Scientist: How does the starting antibody Fv sit on its target, a DUF2787 domain-containing protein from Gammaproteobacteria?

Target: MPVKASMISFAHSCLPVSKGFQKCLAQTLNQHHEDLANHITLNFRDKNYSATNGGFHPVEIALQKMEGTHYSILYITDFSYCGGPYPELERDVDFDIGNGMAFSRYGGWQSIREPLMAELYELWQSNFVAYVDMDAYDEIKVSSH

Starting design: VH: QVQLQESGPGLVKPSETLSLTCTVSGFSFTSYFLHWVRQAPGKGLEWLGVISGSGKTKYNTPFTSRLTISVDTSKNQFSLKLSSVTAADTAVYYCARSRGLVLNHWGQGTLVTVSS VL: EIVLTQSPDFQSVTPKEKVTITCRASQSVFYDLHWYQQKPDQSPKLLIKHATESVSGIPSRFSGSGSGTDFTLTINSLEAEDAATYYCQQSNTIRLTFGQGTKLEIK

Backbone model:
Amino acid sequence: MPVKASMISFAHSCLPVSKGFQKCLAQTLNQHHEDLANHITLNFRDKNYSATNGGFHPVEIALQKMEGTHYSILYITDFSYCGGPYPELERDVDFDIGNGMAFSRYGGWQSIREPLMAELYELWQSNFVAYVDMDAYDEIKVSSH
Amino acid sequence: QVQLQESGPGLVKPSETLSLTCTVSGFSFTSYFLHWVRQAPGKGLEWLGVISGSGKTKYNTPFTSRLTISVDTSKNQFSLKLSSVTAADTAVYYCARSRGLVLNHWGQGTLVTVSS
Amino acid sequence: EIVLTQSPDFQSVTPKEKVTITCRASQSVFYDLHWYQQKPDQSPKLLIKHATESVSGIPSRFSGSGSGTDFTLTINSLEAEDAATYYCQQSNTIRLTFGQGTKLEIK
């Protein structure tokens, strides 16, 4: 059965899911819901993102389907090219909600409860929602496992 | 070669609508954000708003009631309309494009003077 | 609104010397801060992106540093052609803002 955006809910976690973020995730699930497996990965891509030209960072969001239309966010990973002569796509920020850890390129892994990590999350979440609203990602894939 | 070129009237009367067009070449609209930025004489840069290749817009807060940005893909143009202008709207107007939100290519700019 | 405050507003500089320009954000912008150069009667030109990343075609004497709220543009050995106004710009929100500008003049 298709899942409507107004019916989707997310488990409580140490990182709040804003109404805008919840709406964004629900709309993505509704537009791409071909499978009903328990582990879902959302991948947002700007196909023209490159180290040379820039663009919008690839984003991966992993969800665990609980029951009905209730989901838990397992992790959020945002990738970027590192500088240098051989740039590679690397983790830029990561909110590993399932393990209670967060990563930033400059601070490394820290507890997700650190005030600076909460501040970074709020910033990241707000920006991501705005980018989705502006169609910054021209490729969105929903995979299940 | 990426090019952006502003065009429009250099003089606009107070209370009327300022209307500008940016003609673009060397890239596809669908891959970039297109911006308007202005600079009053002797002053700094002021971001006005952005349009995506799909026609979605965001405007700087002071301009939300007066500003319209639109795109015409058949003419490789995007445009600005700013209503109810005053002398405070006198500025050089630039169009620019971004990949992400970094303004990596700019037009030459066009001066618009608001005067009776 | 994220306000960017540059310092100084104006500086008279000597060629070959090291010049630094600062930009302070009213709230964290992470690394989403970019620097532009605007020479008289010209449009702005991108110098540094994402706080520290070089831009193709820009002389290596230009470098950037900082993150969060405090950012610096450095010109290691000033050239006469570097007389211009410099702007920081944040892209941490889709509603972009610019600093007020820093004007460099050659002594």
């Amino acid at each position: 059965m298709p899942v409507k955006a107004s019916m989707i809910s997310f488990a409580h976690s140490c990182l709040p899911v804003s109404k805008g973020f919840q709406k964004c995730l629900a709309q993505t699930l509704n537009q791409h819901h071909e499978d009903l497996a328990n582990h879902i990965t959302l991948n947002f891509r700007d196909k023209n993102y490159s180290a040379t030209n820039g663009g919008f960072h690839p984003v991966e969001i992993a969800l665990q389907k609980m029951e009905g239309t209730h989901y838990s966010i397992l992790y959020i990973t945002d990738f970027s090219y590192c500088g240098g002569p051989y740039p590679e796509l690397e983790r830029d920020v990561d909110f590993d909600i399932g393990n209670g850890m967060a990563f930033s390129r400059y601070g490394g892994w820290q507890s997700i409860r650190e005030p600076l990590m909460a501040e970074l999350y709020e910033l990241w979440q707000s920006n991501f929602v705005a980018y989705v609203d502006m169609d910054a990602y021209d490729e969105i894939k929903v995979s299940s496992h | 070669q990426v090019q952006l070129q502003e065009s429009g009237p250099g003089l606009v009367k107070p209370s009327e609508t300022l209307s500008l067009t940016c003609t673009v070449s060397g890239f596809s609209f669908t891959s970039y954000f297109l911006h308007w930025v202005r600079q009053a004489p002797g002053k700094g840069l002021e971001w006005l708003g952005v349009i995506s290749g799909s026609g979605k817009t965001k405007y700087n807060t002071p301009f939300t009631s007066r500003l319209t940005i639109s795109v015409d893909t058949s003419k490789n143009q995007f445009s600005l309309k700013l209503s109810s202008v005053t002398a405070a709207d006198t500025a050089v107007y630039y169009c620019a494009r971004s990949r992400g939100l970094v303004l990596n290519h700019w037009g030459q700019g066009t001066l618009v003077t608001v005067s009776s | 609104e994220i306000v960017l405050t540059q310092s100084p507003d104006f500086q008279s500089v000597t060629p070959k010397e090291k010049v630094t320009i600062t930009c302070r954000a009213s709230q964290s912008v992470f690394y989403d801060l970019h620097w532009y150069q605007q020479k008289p009667d010209q449009s702005p030109k991108l110098l540094i992106k994402h706080a520290t990343e070089s831009v193709s075609g820009i002389p290596s004497r230009f470098s950037g540093s900082g993150s969060g709220t405090d950012f610096t543009l450095t010109i290691n050995s000033l050239e006469a052609e570097d007389a211009a106004t410099y702007y920081c710009q944040q892209s941490n929100t889709i509603r972009l803002t610019f600093g007020q500008g820093t004007k460099l003049e050659i002594k």

Colleague: Every structure and binding outcome here is computed, not measured. With each chain numbered sequentially, heavy-chain loops cover target Asn48, Phe56, Met134 and Asp135, while light-chain loops reach target Tyr106 and the helix bearing Leu120, Leu123 and Asn127.

Scientist: Does valine in place of heavy-chain Lys56 strengthen or weaken the complex?

Colleague: It weakens the predicted complex greatly. The CDR-H2 lysine forms a salt bridge with target Asp135, which valine cannot supply. That probably matters, though the mutant's pose is uncertain.

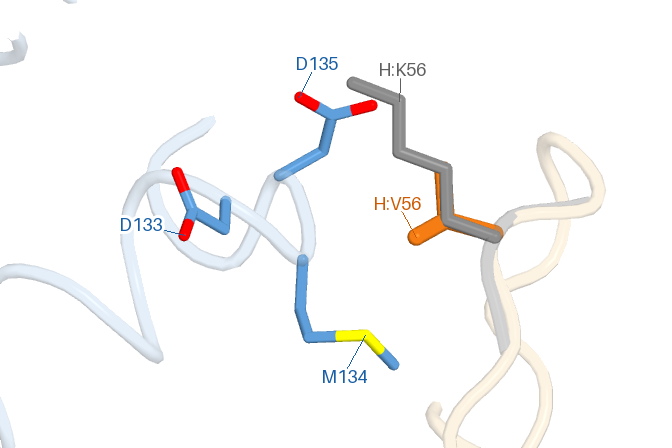
Valine (orange) in place of heavy-chain Lys56 (gray), overlaid on the earlier pose beside target Asp133, Met134 and Asp135 (blue). Only one of the repeated predictions is pictured each time, with dashes for its possible hydrogen bonds; the text goes by what most predictions agree on, which may be fewer bonds.

Scientist: Are leucine in place of heavy-chain Phe33 and valine in place of light-chain Phe30 an improvement or a regression?

Colleague: A predicted regression. Heavy-chain Phe33 rests against target Phe56, Met134 and Ala136, and light-chain Phe30 against target Leu120 and Leu123. Smaller side chains may cover these hydrophobic patches poorly, but no reliable pose confirms it.

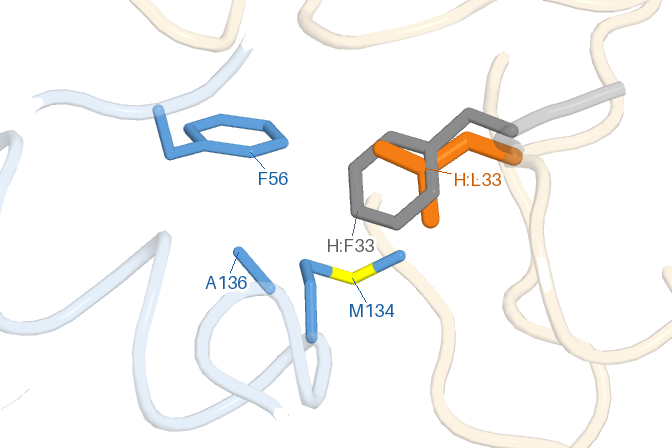
Leucine in place of heavy-chain Phe33, with target Phe56, Met134 and Ala136.

Scientist: Does binding rise with threonine in place of heavy-chain Ser31 and serine in place of heavy-chain Gly100?

Colleague: No, predicted binding falls sharply. The original serine hydrogen-bonds to target Asn48, and the glycine grazes target Gly55 and Phe56. Added bulk may crowd either spot, though the mutant cannot be placed confidently.

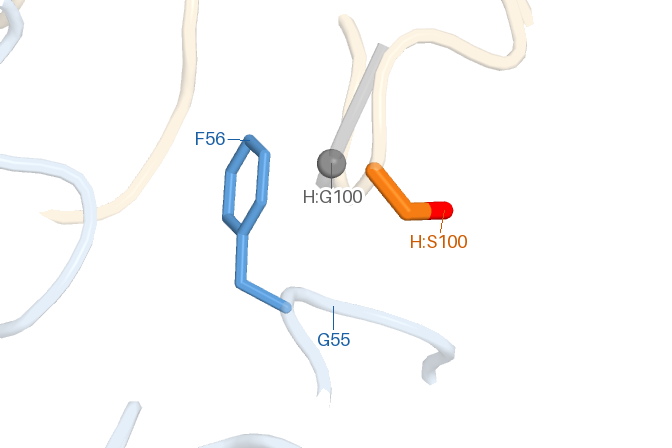
Serine in place of heavy-chain Gly100, with target Gly55 and Phe56.

Scientist: Do arginine in place of heavy-chain Lys56 and histidine in place of heavy-chain Arg99 strengthen or weaken the complex?

Colleague: They are predicted to weaken it. The first keeps the charge facing target Asp135; the second shortens a side chain lying along target Asn48 and Asn53 to Gly55. The new geometry is unsettled, and neither can be blamed alone.

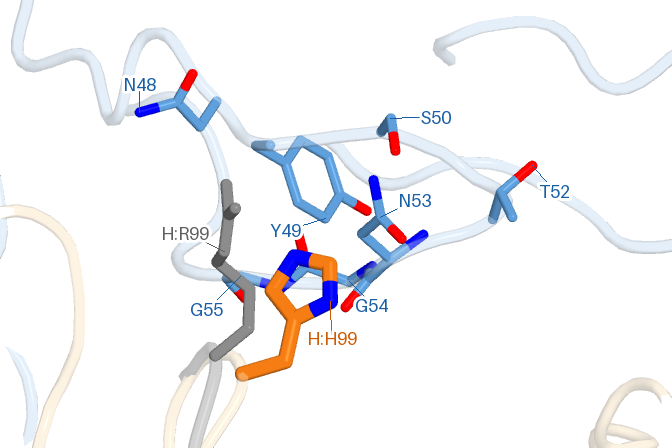
Histidine in place of heavy-chain Arg99, overlaid on the earlier pose near target Asn48 and Gly54.

Scientist: Are lysine in place of heavy-chain Gly53 and tyrosine in place of light-chain Phe30 an improvement or a regression?

Colleague: A large predicted improvement, making this mutant the incumbent. The CDR-L1 ring still meets target Leu120, now also Val93, Ser104 and Tyr106, and hydrogen-bonds to the target backbone at Asp92 and Arg105, presumably through its hydroxyl. The lysine has no consistent contact, but may still contribute.

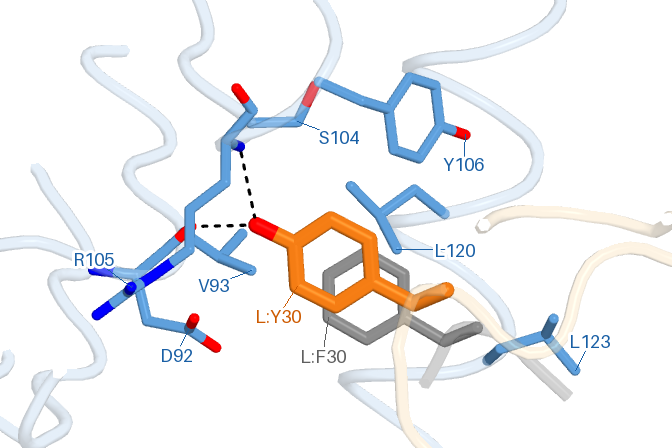
Tyrosine in place of light-chain Phe30, with target Asp92, Arg105 and Leu120.

Scientist: Does binding rise with asparagine in place of heavy-chain Lys56 and phenylalanine in place of light-chain Tyr30?

Colleague: No, computed binding drops steeply. Asparagine hydrogen-bonds to target Asp135 but loses the salt bridge, while phenylalanine gives up both backbone bonds and only brushes target Asp92 and Tyr106.

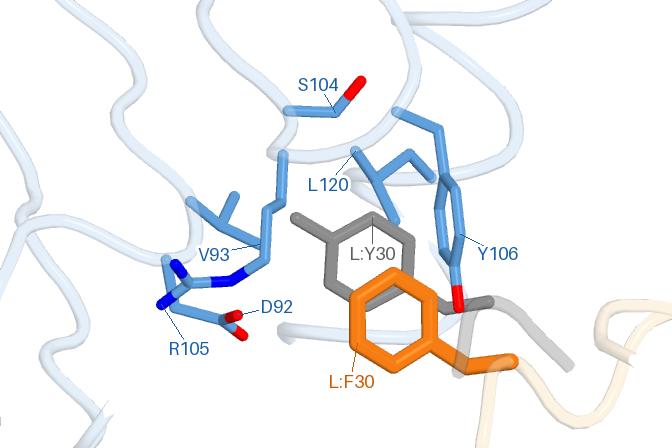
Phenylalanine in place of light-chain Tyr30, with target Asp92, Arg105 and Tyr106.

Scientist: Do leucine in place of light-chain Tyr30 and tryptophan in place of light-chain Ile94 strengthen or weaken the complex?

Colleague: They weaken the modelled complex. Of the tyrosine's partners, leucine keeps only target Leu120. In CDR-L3, tryptophan gains a backbone bond to target Asn127 but loses isoleucine's packing with target Tyr131 and Met134. New contacts elsewhere apparently cannot compensate.

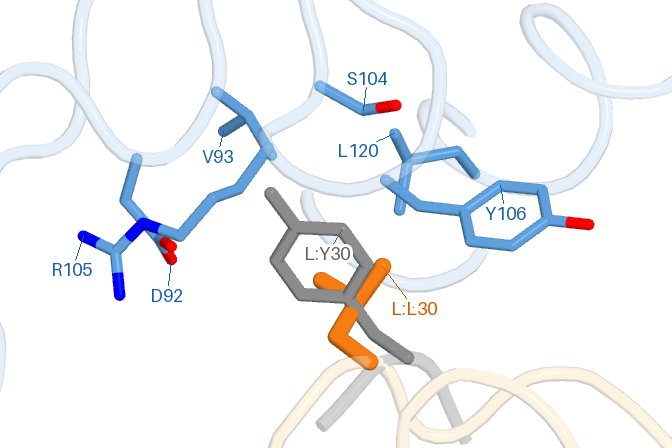
Leucine in place of light-chain Tyr30, with target Val93, Tyr106 and Leu120.

Scientist: Are histidine in place of heavy-chain Arg99 and serine in place of light-chain Thr93 an improvement or a regression?

Colleague: A regression, as predicted here. Histidine makes several hydrogen bonds from CDR-H3 but loses arginine's salt bridge to target Asp46. Serine, like threonine, only skims target Asn127, so lost charge is a plausible, unproven cause.

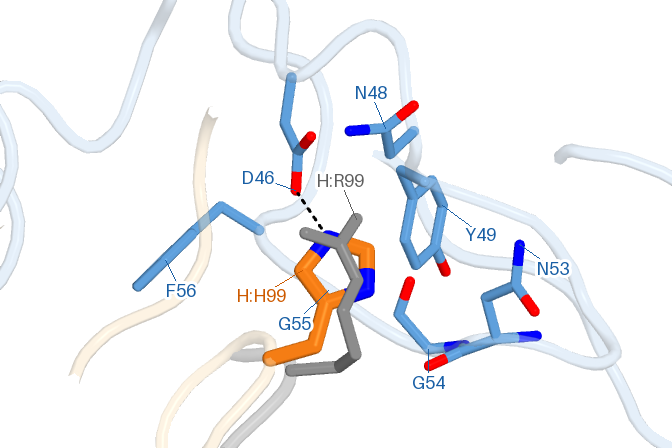
Histidine in place of heavy-chain Arg99, with target Asp46, Asn48 and Gly54.

Scientist: Does binding rise with glutamine in place of light-chain Tyr30 and phenylalanine in place of light-chain Ile94?

Colleague: No, predicted binding stays about flat, and the incumbent remains. Glutamine keeps only target Tyr106, phenylalanine preserves isoleucine's partners, and light-chain Lys49 gains a bond to target Thr52. The contacts don't readily explain why losing tyrosine's bonds is tolerated.

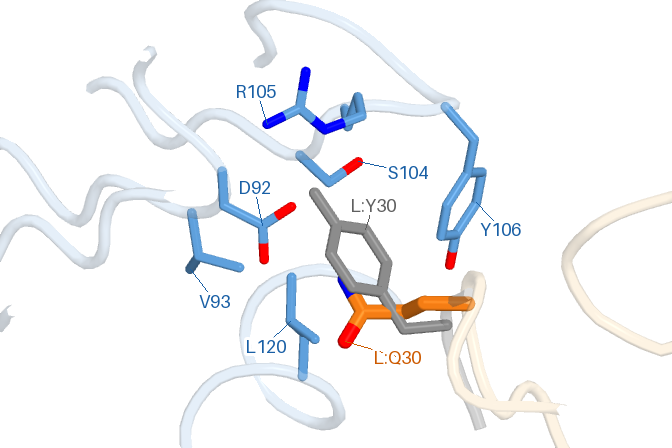
Glutamine in place of light-chain Tyr30, with target Asp92, Arg105 and Tyr106.

Scientist: Does tyrosine in place of heavy-chain Lys56 strengthen or weaken the complex?

Colleague: It is expected to weaken it severely. Tyrosine still leans on target Met134 but loses the Asp135 salt bridge and the bond to Asp133's backbone. This lone mutation suggests that packing cannot replace charge beside these acidic residues.

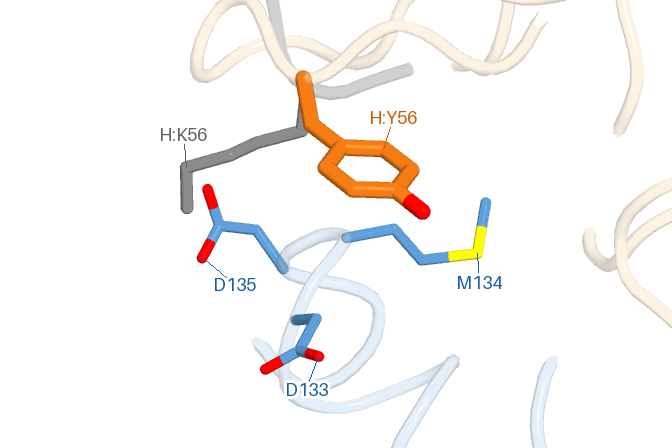
Tyrosine in place of heavy-chain Lys56, with target Asp133, Met134 and Asp135.

Scientist: Are valine in place of heavy-chain Phe29 and threonine in place of light-chain Tyr31 an improvement or a regression?

Colleague: A predicted improvement, and both carry forward. Threonine keeps target Tyr106 but releases Arg105; neither phenylalanine nor valine steadily touches the target. The benefit may be indirect: heavy-chain Lys53 now forms a salt bridge with target Asp46, and heavy-chain Tyr32 meets target Asn48.

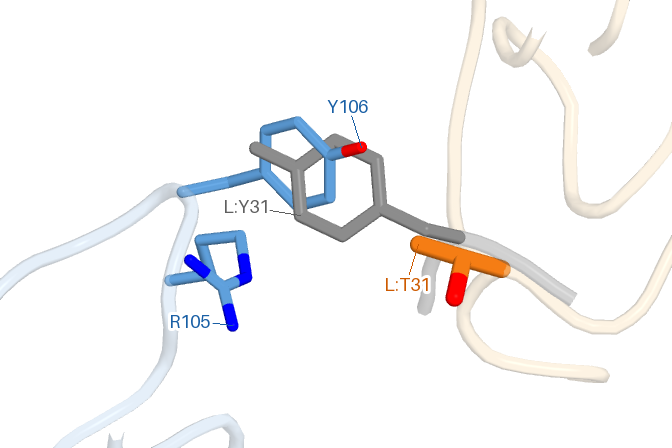
Threonine in place of light-chain Tyr31, with target Arg105 and Tyr106.

Scientist: Does binding rise with phenylalanine in place of heavy-chain Lys58?

Colleague: No, modelled binding falls heavily. Lysine lies against target Met134, whereas the ring finds no lasting partner, and light-chain Ile94 loses target Tyr131. A flexible side chain seems to fit better here.

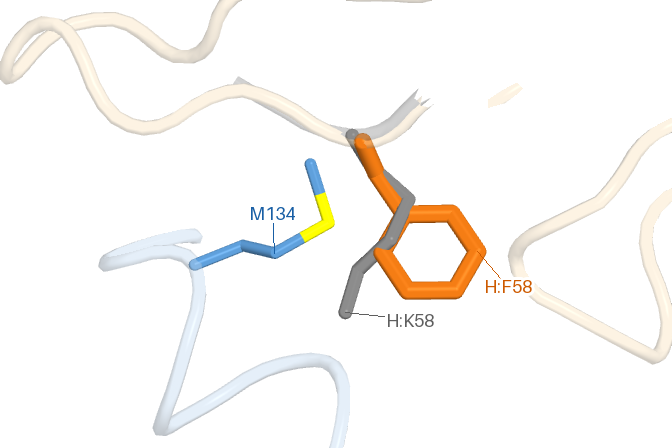
Phenylalanine in place of heavy-chain Lys58, with target Met134.

Scientist: Does aspartate in place of light-chain Asn92 strengthen or weaken the complex?

Colleague: It strengthens the predicted complex and joins the incumbent. Aspartate loses target Leu123 and a backbone bond but still hydrogen-bonds to target Asn127. Neighbouring light-chain Thr93 now engages target Ser126 and Asn127, and heavy-chain Leu101 meets target Tyr131, suggesting better seating against the helix.

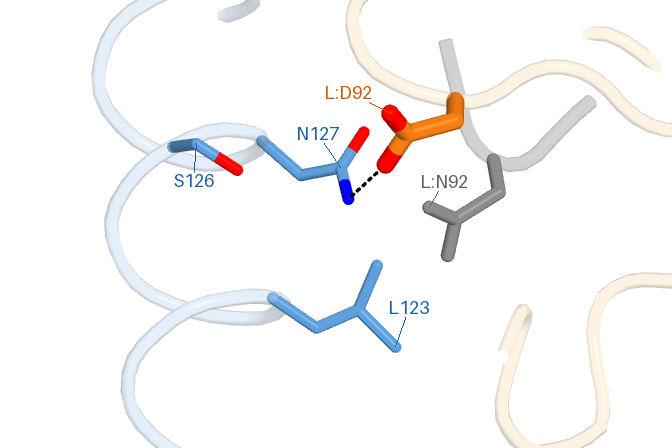
Aspartate in place of light-chain Asn92, with target Leu123, Ser126 and Asn127.

Scientist: Are phenylalanine in place of light-chain Tyr30 and glutamine in place of light-chain Ile94 an improvement or a regression?

Colleague: A large computed regression. Phenylalanine still packs but loses the bonds to target Asp92 and Arg105. Glutamine bonds to target Ala130's backbone but brings a polar group against target Tyr131 and Met134. Either could be costly.

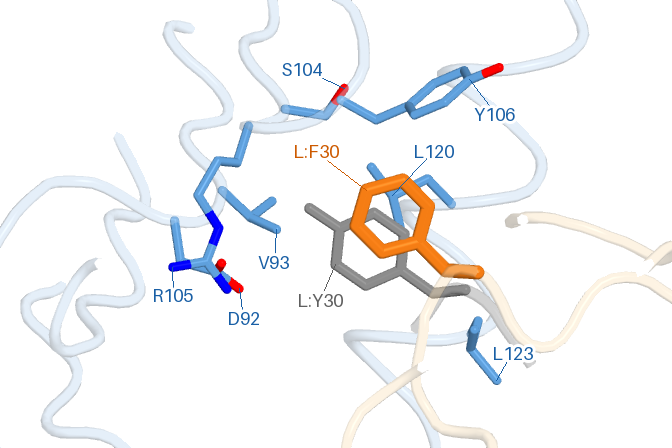
Phenylalanine in place of light-chain Tyr30, with target Asp92, Arg105 and Leu120.

Scientist: Does binding rise with glutamine in place of light-chain Lys49 and leucine in place of light-chain Asp92?

Colleague: No, predicted binding falls a long way. Glutamine loses the framework lysine's bond to target Thr52's backbone. Leucine reaches target Leu123 but holds target Asn127 only by a backbone bond, and light-chain Thr93 loses its grip on the helix.

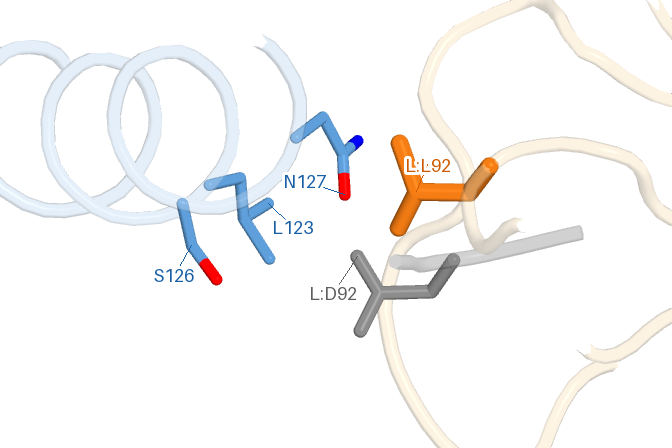
Leucine in place of light-chain Asp92, with target Leu123, Ser126 and Asn127.

Scientist: Which design comes out best?

Colleague: The one with heavy-chain Val29 and Lys53 and light-chain Tyr30, Thr31 and Asp92. It is predicted to bind far better than the start, with a confidently modelled interface.

Final design: VH: QVQLQESGPGLVKPSETLSLTCTVSGFSVTSYFLHWVRQAPGKGLEWLGVISKSGKTKYNTPFTSRLTISVDTSKNQFSLKLSSVTAADTAVYYCARSRGLVLNHWGQGTLVTVSS VL: EIVLTQSPDFQSVTPKEKVTITCRASQSVYTDLHWYQQKPDQSPKLLIKHATESVSGIPSRFSGSGSGTDFTLTINSLEAEDAATYYCQQSDTIRLTFGQGTKLEIK

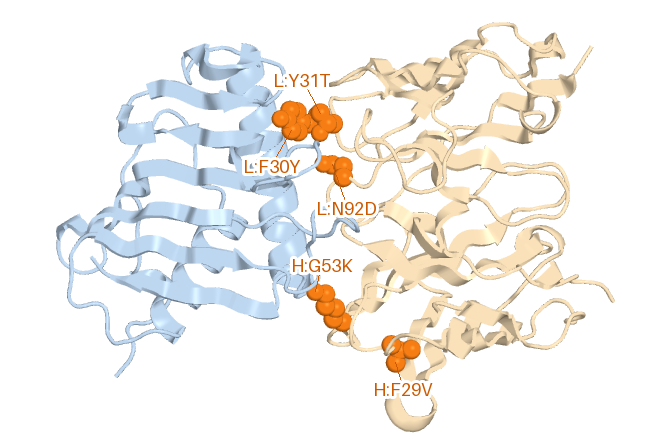
The final complex, with the target pale blue, the binder pale orange and mutated side chains as orange spheres.

Scientist: What does this target want from a binder?

Colleague: The predictions favor positive charge facing its aspartates, most clearly heavy-chain Lys56 at target Asp135, and possibly heavy-chain Lys53 at target Asp46 and Asp138. They retain heavy-chain Arg99 along the loop at target Gly54, and surround target Met134 with heavy-chain Phe33 and Lys58 and hydrophobic light-chain Ile94. They also favor hydrogen bonds from light-chain Asp92 to target Asn127 and from light-chain Tyr30 to the target backbone, although one double mutant with glutamine replacing that tyrosine holds level.

They disfavor uncharged replacements for heavy-chain Lys56 and phenylalanine in place of heavy-chain Lys58. Less certainly, since the mutations come paired, they argue against shrinking heavy-chain Phe33 or Arg99, enlarging heavy-chain Gly100, or putting purely hydrophobic side chains at light-chain positions 30 and 92.